Engineer: The target is an ABM domain-containing protein from a Halieaceae bacterium. Its site is mostly helical, with aromatic side chains among polar and charged ones, and the binder is a 73-residue minibinder with two helices.

Target sequence: MKFSVRRLFSLNCLLLSLHVSAEPPIDNAVMVLFEADIAEGALSEVQALMTRMVAFNEPDEPETLVYRAFISEDGKRITFMETYSDAAAMLFHDERFTQHFADDLFRLTANHRLATYGAVSEQYKAFAAASGFTVEYNDLVSGFSR

Starting binder: NKEDKLKRDIAILEVMLALLEEDMEEFEELAEKAEEGDEEAAEKAAKTLRHISNQATQIKERMESIIKEMEKQ

In silico complex, binder last:
Amino acid sequence: MKFSVRRLFSLNCLLLSLHVSAEPPIDNAVMVLFEADIAEGALSEVQALMTRMVAFNEPDEPETLVYRAFISEDGKRITFMETYSDAAAMLFHDERFTQHFADDLFRLTANHRLATYGAVSEQYKAFAAASGFTVEYNDLVSGFSR
Amino acid sequence: NKEDKLKRDIAILEVMLALLEEDMEEFEELAEKAEEGDEEAAEKAAKTLRHISNQATQIKERMESIIKEMEKQ
């Protein structure tokens, strides 16, 4: 595939005309639940890793709308609750996650559950499969946000 | 082990490159419609372009990681 000078010019004009910000539609948002058991003796290391993941993602993932990391009261499980503006934002996050954190996180945890809620893309499904993720996909029936 | 990680990273990279190609094709179609005045296509084109930029960055980082891993072997 080749980029032409005509298409580069059109791109510049398009970008200038599109600086008006818009909220994503609610039906494009994707929520994610990730849960796992903490490996024996790994609580302190998992907490440090989760803290680093949050700090790494916040400045460079503007379309990761919610990214919260939790540890169960008994100290045995972790949960991430995440919201992405759309499937592409979720894919961008998971590309960074697999590059920077996945090996360490999966070494320190077990009995993983990954579930998505909302409209995902065939692109995300292909990436998740290549990454070895088992994902529970859930479609939106109805909802609202205030 | 190192060999399994390298194989997985290469498989991921292959998928990422295919997805980039798909997004570039979509961008070209949307950009043509935007030039004709389609505001919805213009908005989608800008969004697709941001995604392409992100994909390119992630592809570059993963390629660099793969190269470093291969140099250790």
């Amino acid at each position: 595939m080749k980029f032409s000078v005509r298409r580069l010019f059109s791109l510049n004009c398009l970008l200038l005309s599109l600086h008006v910000s818009a909220e994503p539609p609610i039906d494009n948002a994707v929520m994610v639940l990730f849960e796992a058991d903490i490996a024996e003796g790994a609580l302190s290391e998992v907490q440090a890793l989760m803290t680093r993941m949050v700090a790494f993602n916040e400045p460079d993932e503007p379309e990761t709308l919610v990214y919260r990391a939790f540890i169960s009261e008994d100290g045995k499980r972790i949960t991430f609750m995440e919201t992405y503006s759309d499937a592409a934002a979720m894919l961008f996050h998971d590309e960074r996650f697999t590059q920077h954190f996945a090996d360490d996180l999966f070494r320190l945890t077990a009995n993983h559950r990954l579930a998505t809620y909302g409209a995902v893309s065939e692109q995300y499904k292909a990436f998740a499969a290549a990454s070895g993720f088992t994902v529970e996909y859930n479609d939106l029936v109805s909802g609202f946000s205030r | 082990n190192k060999e399994d990680k390298l194989k997985r990273d290469i498989a991921i990279l292959e998928v990422m490159l295919a997805l980039l190609e798909e997004d570039m094709e979509e961008f070209e179609e949307l950009a043509e419609k935007a030039e004709e005045g389609d505001e919805e296509a213009a908005e989608k084109a800008a969004k697709t372009l941001r995604h392409i930029s992100n994909q390119a960055t992630q592809i570059k980082e993963r390629m660099e990681s793969i190269i470093k891993e291969m140099e250790k072997q």

Analyst: Every structure here is computed, and every verdict on binding comes from assessing those modelled interfaces, with nothing measured. Each step is built on and compared with the best design so far, the reference.

Engineer: Does L19A make the binder stick better to the target?

Analyst: Yes, predicted binding improves, and this becomes the reference. Leu19, in the first helix, rests against target Gln123. Alanine keeps that contact and adds a backbone hydrogen bond, while binder Asp23 also bonds to the glutamine. The smaller side chain probably lets the helix settle closer.

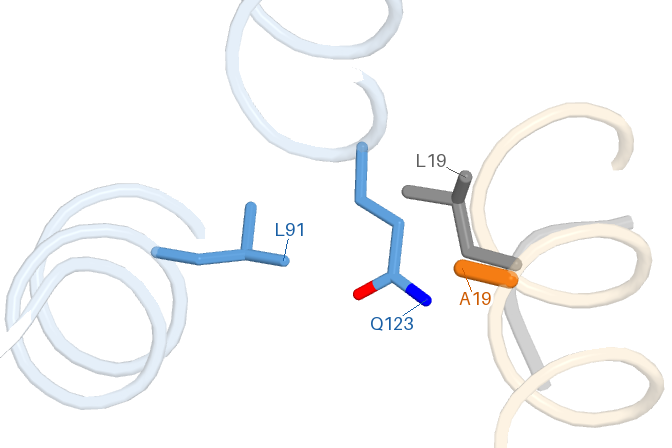
L19A beside target Leu91 and Gln123, with the old side chain gray, the new one orange and target residues blue. Dashes in these pictures mark polar contacts in a single prediction; a bond that most other predictions lack is treated as absent in the text.

Engineer: If E25D, E43Q and H51F are made, is the result stronger or weaker?

Analyst: Much weaker, by prediction. In the reference, Glu25 touches target Met1, Glu43 grazes target Ala22 and His51 lies against target Ala88. The variant cannot be placed reliably, so there are no new contacts to show which substitution is responsible.

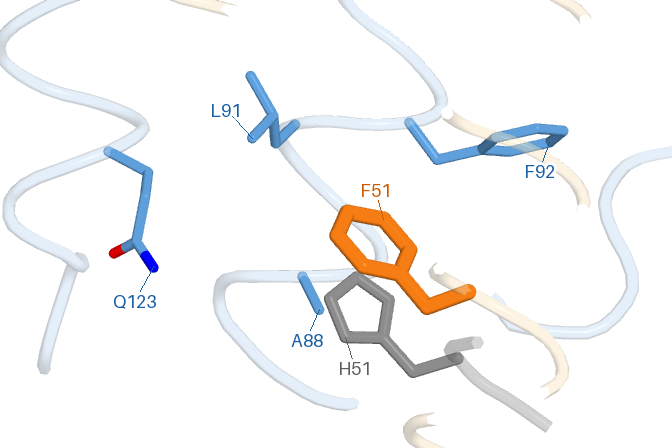
H51F with target Ala88, Leu91 and Phe92.

Engineer: Does binding survive M16L, A56M and Q58M intact?

Analyst: No, it is predicted to weaken. Met16 lies against target Glu95 and Phe127, which leucine hardly reaches. Met58 keeps target Phe92 and Glu95 but trades Arg96 for Leu91, and position 56 stays out of contact. Salt bridges to target Asp103 also disappear. The blame cannot be assigned to one substitution.

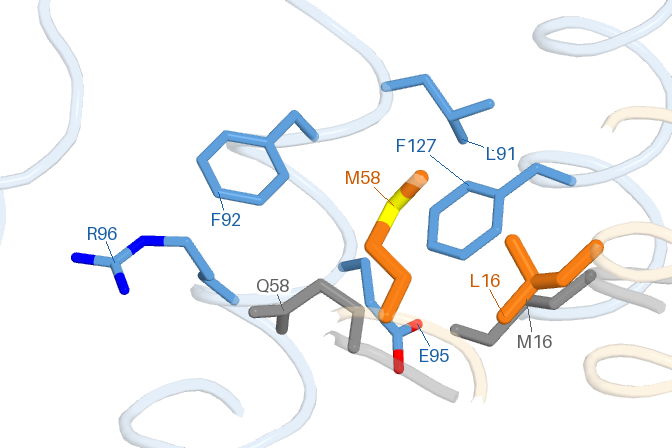
Q58M and M16L with target Phe92, Glu95 and Phe127.

Engineer: Should N54L be avoided?

Analyst: Yes, modelled binding drops. At this second-helix position, asparagine and leucine both sit against target Phe92, so the contacts leave the loss unexplained. An aromatic neighbour does not guarantee that a more hydrophobic side chain helps.

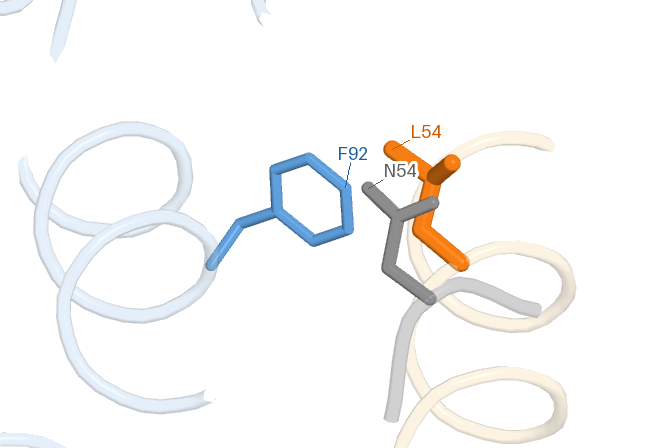
N54L with target Phe92.

Engineer: Is the variant with M63G and S65T a weaker or stronger partner?

Analyst: Apparently neither, in the predictions, so the reference stands. Threonine keeps a hydroxyl and preserves Ser65's hydrogen bond to target Gln99. Position 63 has no lasting target contact either way.

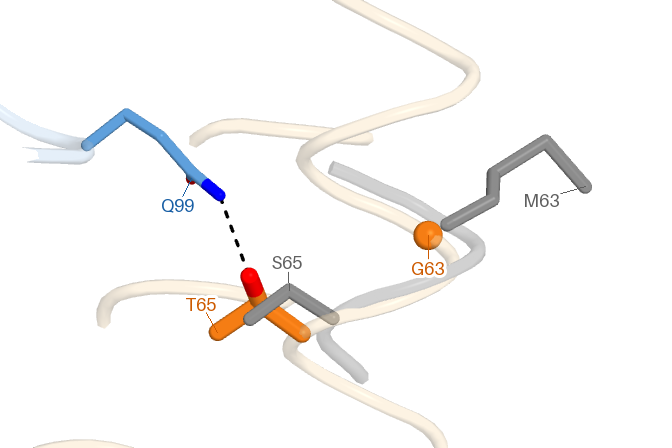
S65T and M63G with target Gln99.

Engineer: Does Q58Y tighten the binder's hold?

Analyst: No, predicted binding is far worse. Gln58, in the second helix, fits against target Phe92, Glu95 and Arg96, whereas the tyrosine variant finds no dependable docking position. A rigid ring may be too bulky for that space.

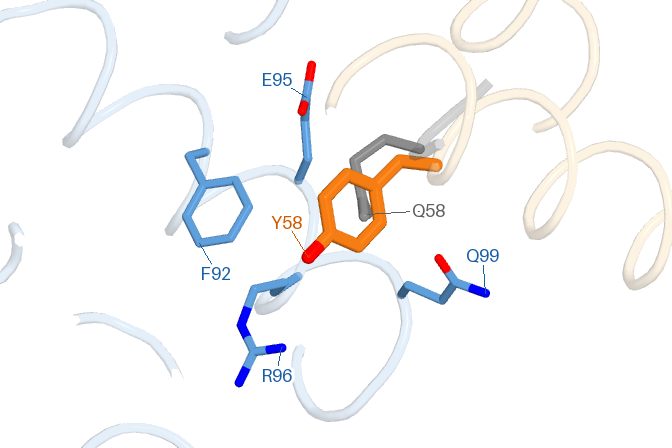
Q58Y with target Phe92, Glu95, Arg96 and Gln99.

Engineer: With I12V, Q58M and Q73L, would you call the binder stronger or weaker?

Analyst: Stronger, as computed, and all three enter the reference. Met58 keeps glutamine's contacts with target Phe92, Glu95 and Arg96. Val12 holds target Phe127 and Ala130 but lets go of Ser131, and position 73 stays off the interface. Binder Arg8 loses its salt bridge to target Asp103. Flexible, nonpolar methionine plausibly suits the phenylalanine ring, though its contribution is not isolated.

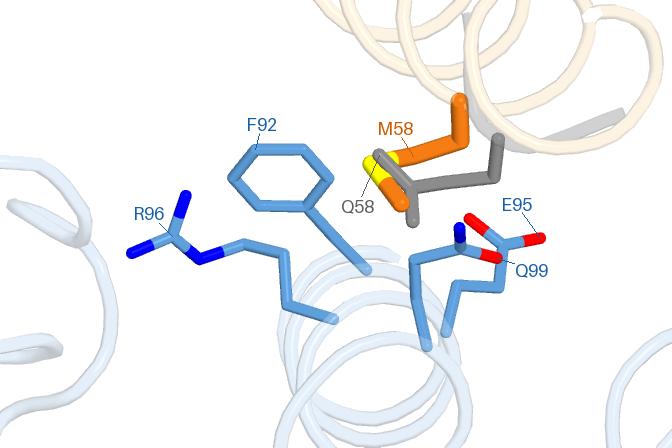
Q58M with target Phe92, Glu95, Arg96 and Gln99.

Engineer: Does binding hold up under E43K, H51D and Q55L?

Analyst: No, it weakens in the model. Lys43 newly reaches target Val20 and Ala22, but Asp51 exchanges histidine's contact with target Ala88 for a place near the target's acidic Glu63 and Asp86. Leu55 cannot make Gln55's hydrogen bond to target Glu95. Charge repulsion, the missing bond or both could be responsible.

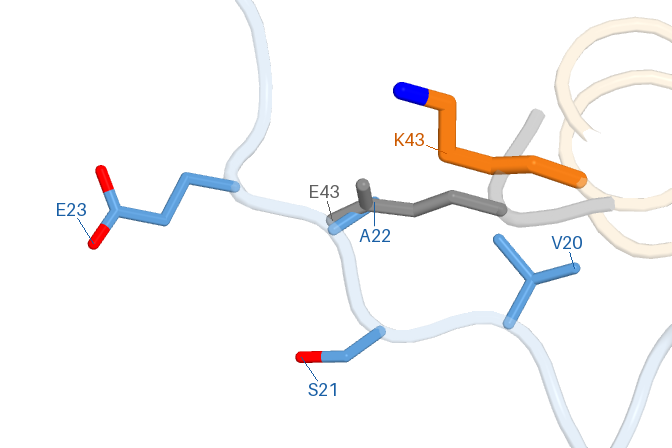
E43K with target Val20 and Ala22.

Engineer: Should the combination of E25D, E35M and N54K be avoided?

Analyst: Yes, predicted binding drops sharply. Asp25 gains a salt bridge to target Arg7, while Met35 gives up glutamate's hydrogen bond to target Asn12. Lys54 still meets target Phe92, but the binder shifts and its Gln55 no longer bonds to target Glu95. The new salt bridge seems unable to compensate.

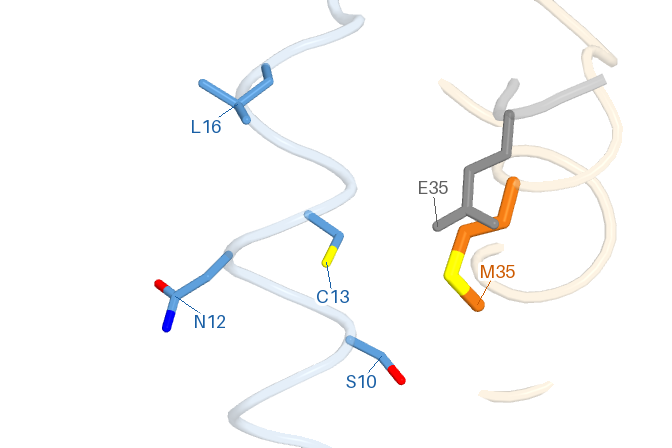
E35M with target Ser10, Asn12, Cys13 and Leu16.

Engineer: Is the variant with N54K alone a weaker or stronger partner?

Analyst: Weaker, it appears from the prediction. The contact with target Phe92 persists, yet the binder shifts again, losing hydrogen bonds from Gln55 to target Glu95 and from Glu61 to target His100. Since leucine also fares worse, this position may prefer a compact polar side chain.

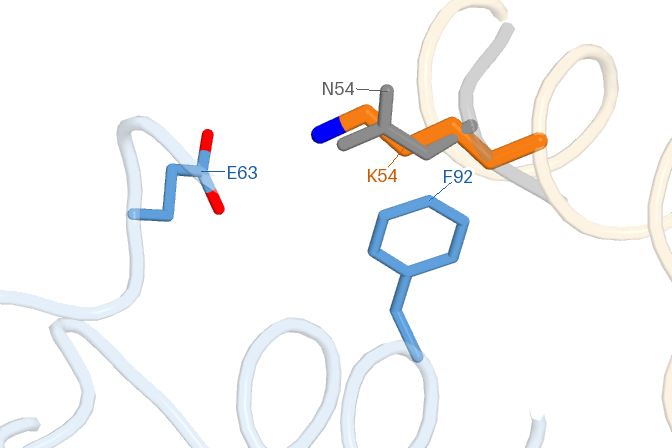
N54K with target Glu63 and Phe92.

Engineer: Do R8Q and S65T make the binder stick better?

Analyst: Yes, computed binding improves, and both are carried forward. Arg8 has no stable partner in the reference, whereas Gln8 hydrogen-bonds to the backbone of target Ser131. Thr65 bonds to target Gln99, which Ser65 only brushes here. The binder shifts, and its Met58 and Glu61 also meet that glutamine. Either substitution, or both, may supply the gain.

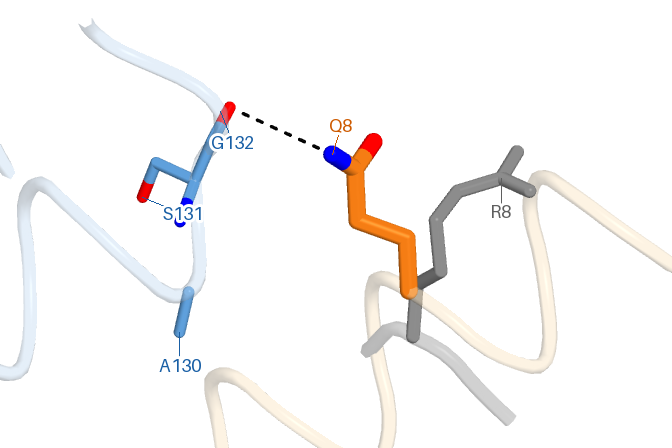
R8Q with target Ala130, Ser131 and Gly132.

Engineer: If M16L is made by itself, is the result stronger or weaker?

Analyst: Much weaker, by prediction. Leucine keeps target Glu95 but loses Phe127, and binder Ala19 loses its backbone bond to target Gln123. Methionine's longer, unbranched chain probably reaches the aromatic ring in a way that leucine cannot.

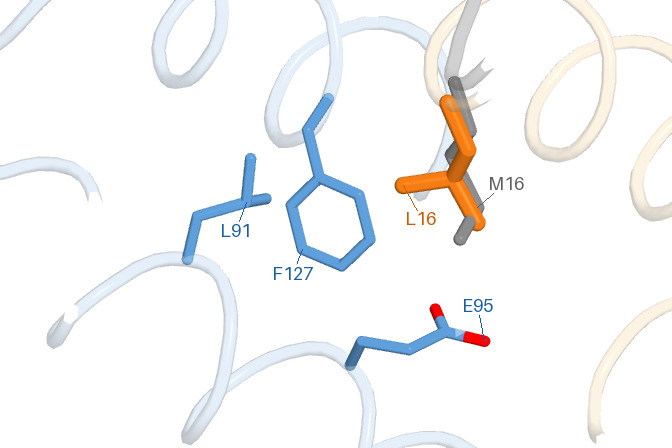
M16L with target Glu95 and Phe127, the old binder overlaid on the new pose.

Engineer: Does binding survive H51M intact?

Analyst: No, modelled binding weakens greatly. Methionine touches target Ala88 just as histidine does. Elsewhere, binder Val15 loses target Phe127 and binder Phe27 gains target Leu11, but these changes hardly explain so large a drop.

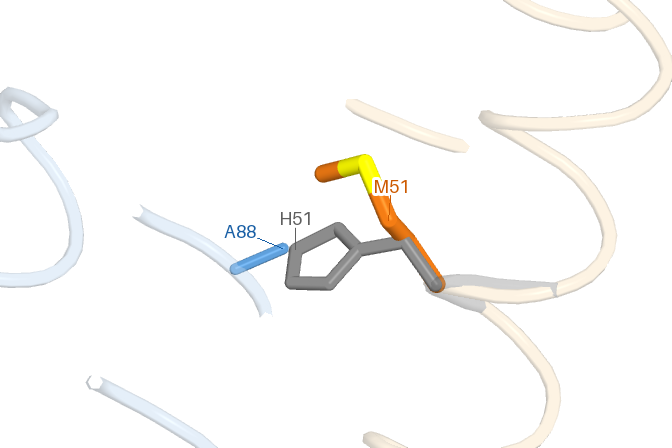
H51M with target Ala88, the old binder overlaid on the new pose.

Engineer: Should pairing V12I with N54K be avoided?

Analyst: Yes, expected binding falls steeply. Ile12 touches target Phe127, Ala130 and Ser131, as valine now does, and Lys54 stays on target Phe92. Binder Met58 loses target Gln99, while binder Arg62 gains a hydrogen bond to it. Lysine is the likelier culprit, given its result alone.

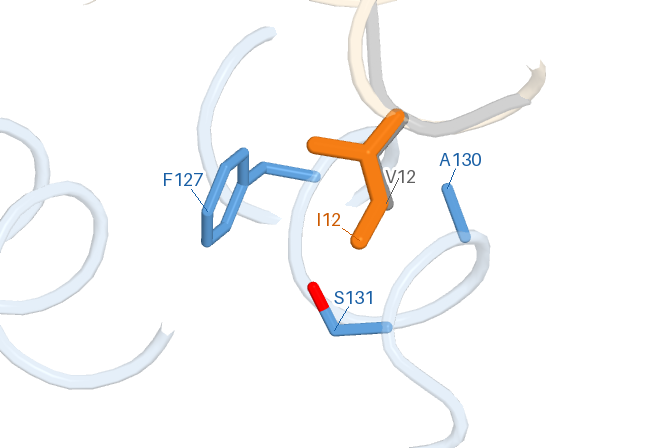
V12I with target Phe127, Ala130 and Ser131, the old binder overlaid on the new pose.

Engineer: Is the variant with V12I, E32A and H51D a weaker or stronger partner?

Analyst: Stronger, the prediction suggests, and it becomes the reference. Ile12 keeps valine's partners, position 32 has no lasting contact either way, and binder Arg62 gains a hydrogen bond to target Gln99. Asp51 leaves target Ala88 and lies near target Glu63, normally an unfavorable pairing of charges. The contacts do not clearly account for the gain.

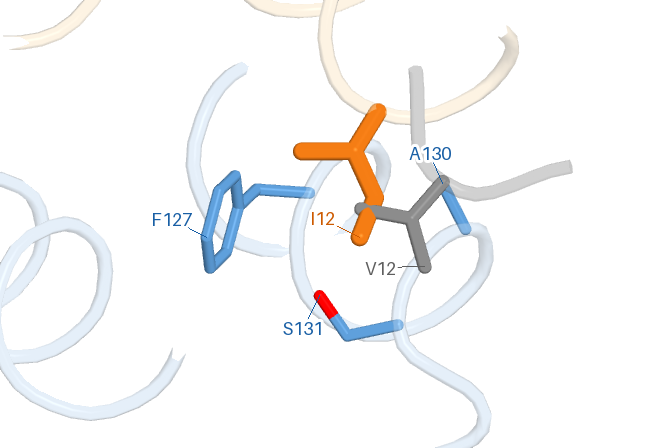
V12I with target Phe127, Ala130 and Ser131.

Engineer: Do E39K and N54K improve the binder's hold?

Analyst: No, they make predicted binding worse. Position 39 stays clear of the target. Lys54 keeps target Phe92 and adds a salt bridge to target Glu63, but the binder shifts, which may cost more than the charge pair returns.

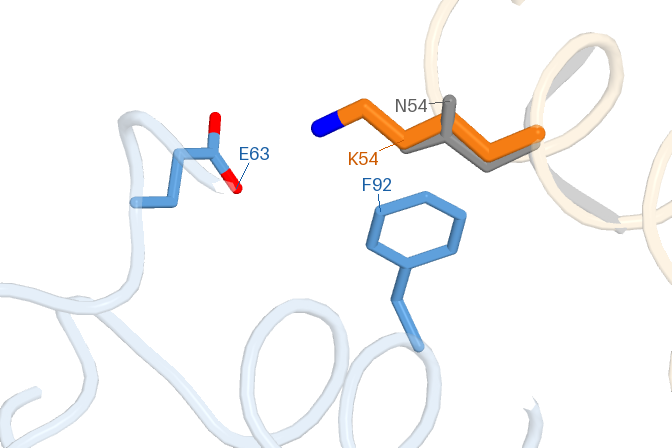
N54K with target Glu63 and Phe92, the old binder overlaid on the new pose.

Engineer: With M63G alone, would you call the binder stronger or weaker?

Analyst: Weaker, as modelled. Neither residue keeps contact with the target, yet the binder moves. Glycine may loosen the second helix, a cost perhaps masked earlier by S65T or by the different reference.

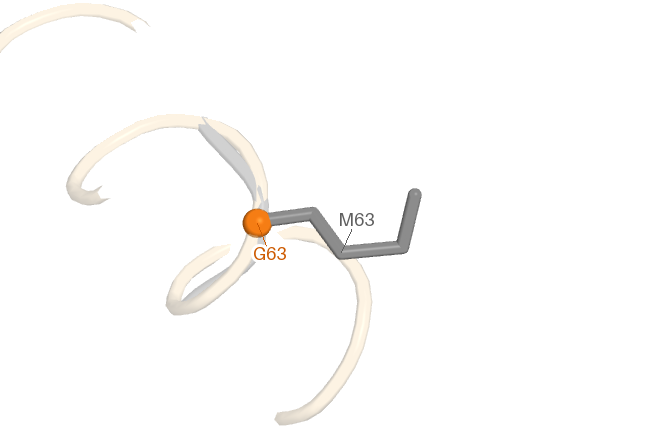
M63G, the old binder overlaid on the new pose, with no target residue near enough to draw.

Engineer: Does binding come through M16L, N54K and M63G intact?

Analyst: No, it is predicted to weaken. Leu16 only grazes target Glu95 and Phe127, Lys54 keeps target Phe92 and adds a bridge to Glu63, and position 63 remains out of contact. The binder shifts and its Lys5 loses the salt bridge to target Asp103. Each substitution is also unfavorable alone.

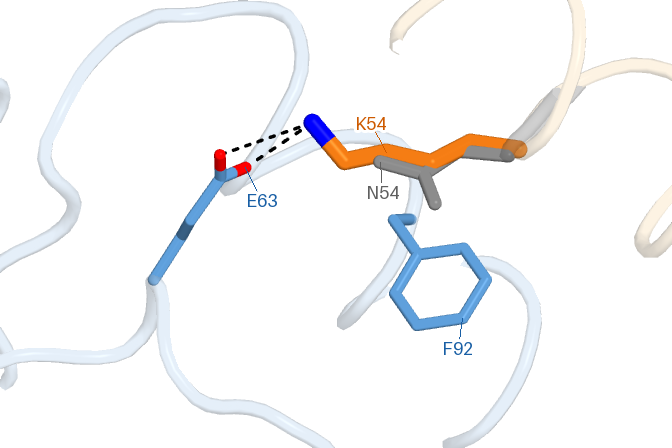
N54K with target Glu63 and Phe92, the old binder overlaid on the new pose.

Engineer: Which design is best overall?

Analyst: The one from the step with V12I, E32A and H51D. It is predicted to bind far better than the start, with a confidently modelled interface. It carries R8Q, L19A, E32A, H51D, Q58M, S65T and Q73L, with Ile12 restored.

Final binder: NKEDKLKQDIAILEVMLAALEEDMEEFEELAAKAEEGDEEAAEKAAKTLRDISNQATMIKERMETIIKEMEKL

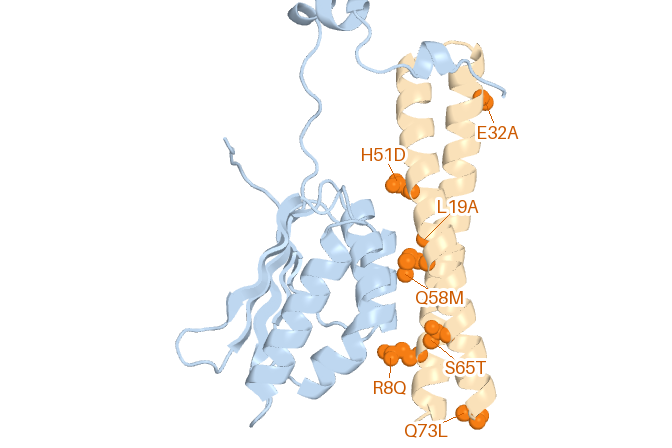
The whole final complex, with the target pale blue, the binder pale orange and side chains that differ from the start as orange spheres.

Engineer: What does this target want from a binder?

Analyst: On the first helix, the predictions favor nonpolar Ile12, Val15 and Met16 around target Phe127, with methionine clearly preferred to leucine at 16. They favor a small residue at 19, where alanine joins binder Glu22 and Asp23 in hydrogen bonding to target Gln123. Gln8 bonds to the backbone of target Ser131, and Lys5 pairs with target Asp103.

On the second helix, they favor compact, polar Asn54 and flexible Met58 against target Phe92. Polar Glu61, Arg62 and Thr65 gather around target Gln99, and Lys47 pairs with target Asp86. Of the retained substitutions, only L19A shows its benefit alone, while the rest arrive in groups.

The predictions argue against leucine at binder position 16, leucine or lysine at 54, tyrosine at 58 and methionine at 51, although aspartate at 51 is tolerated in one combination. They also disfavor glycine at 63 in the final design, even though that position makes no lasting contact with the target.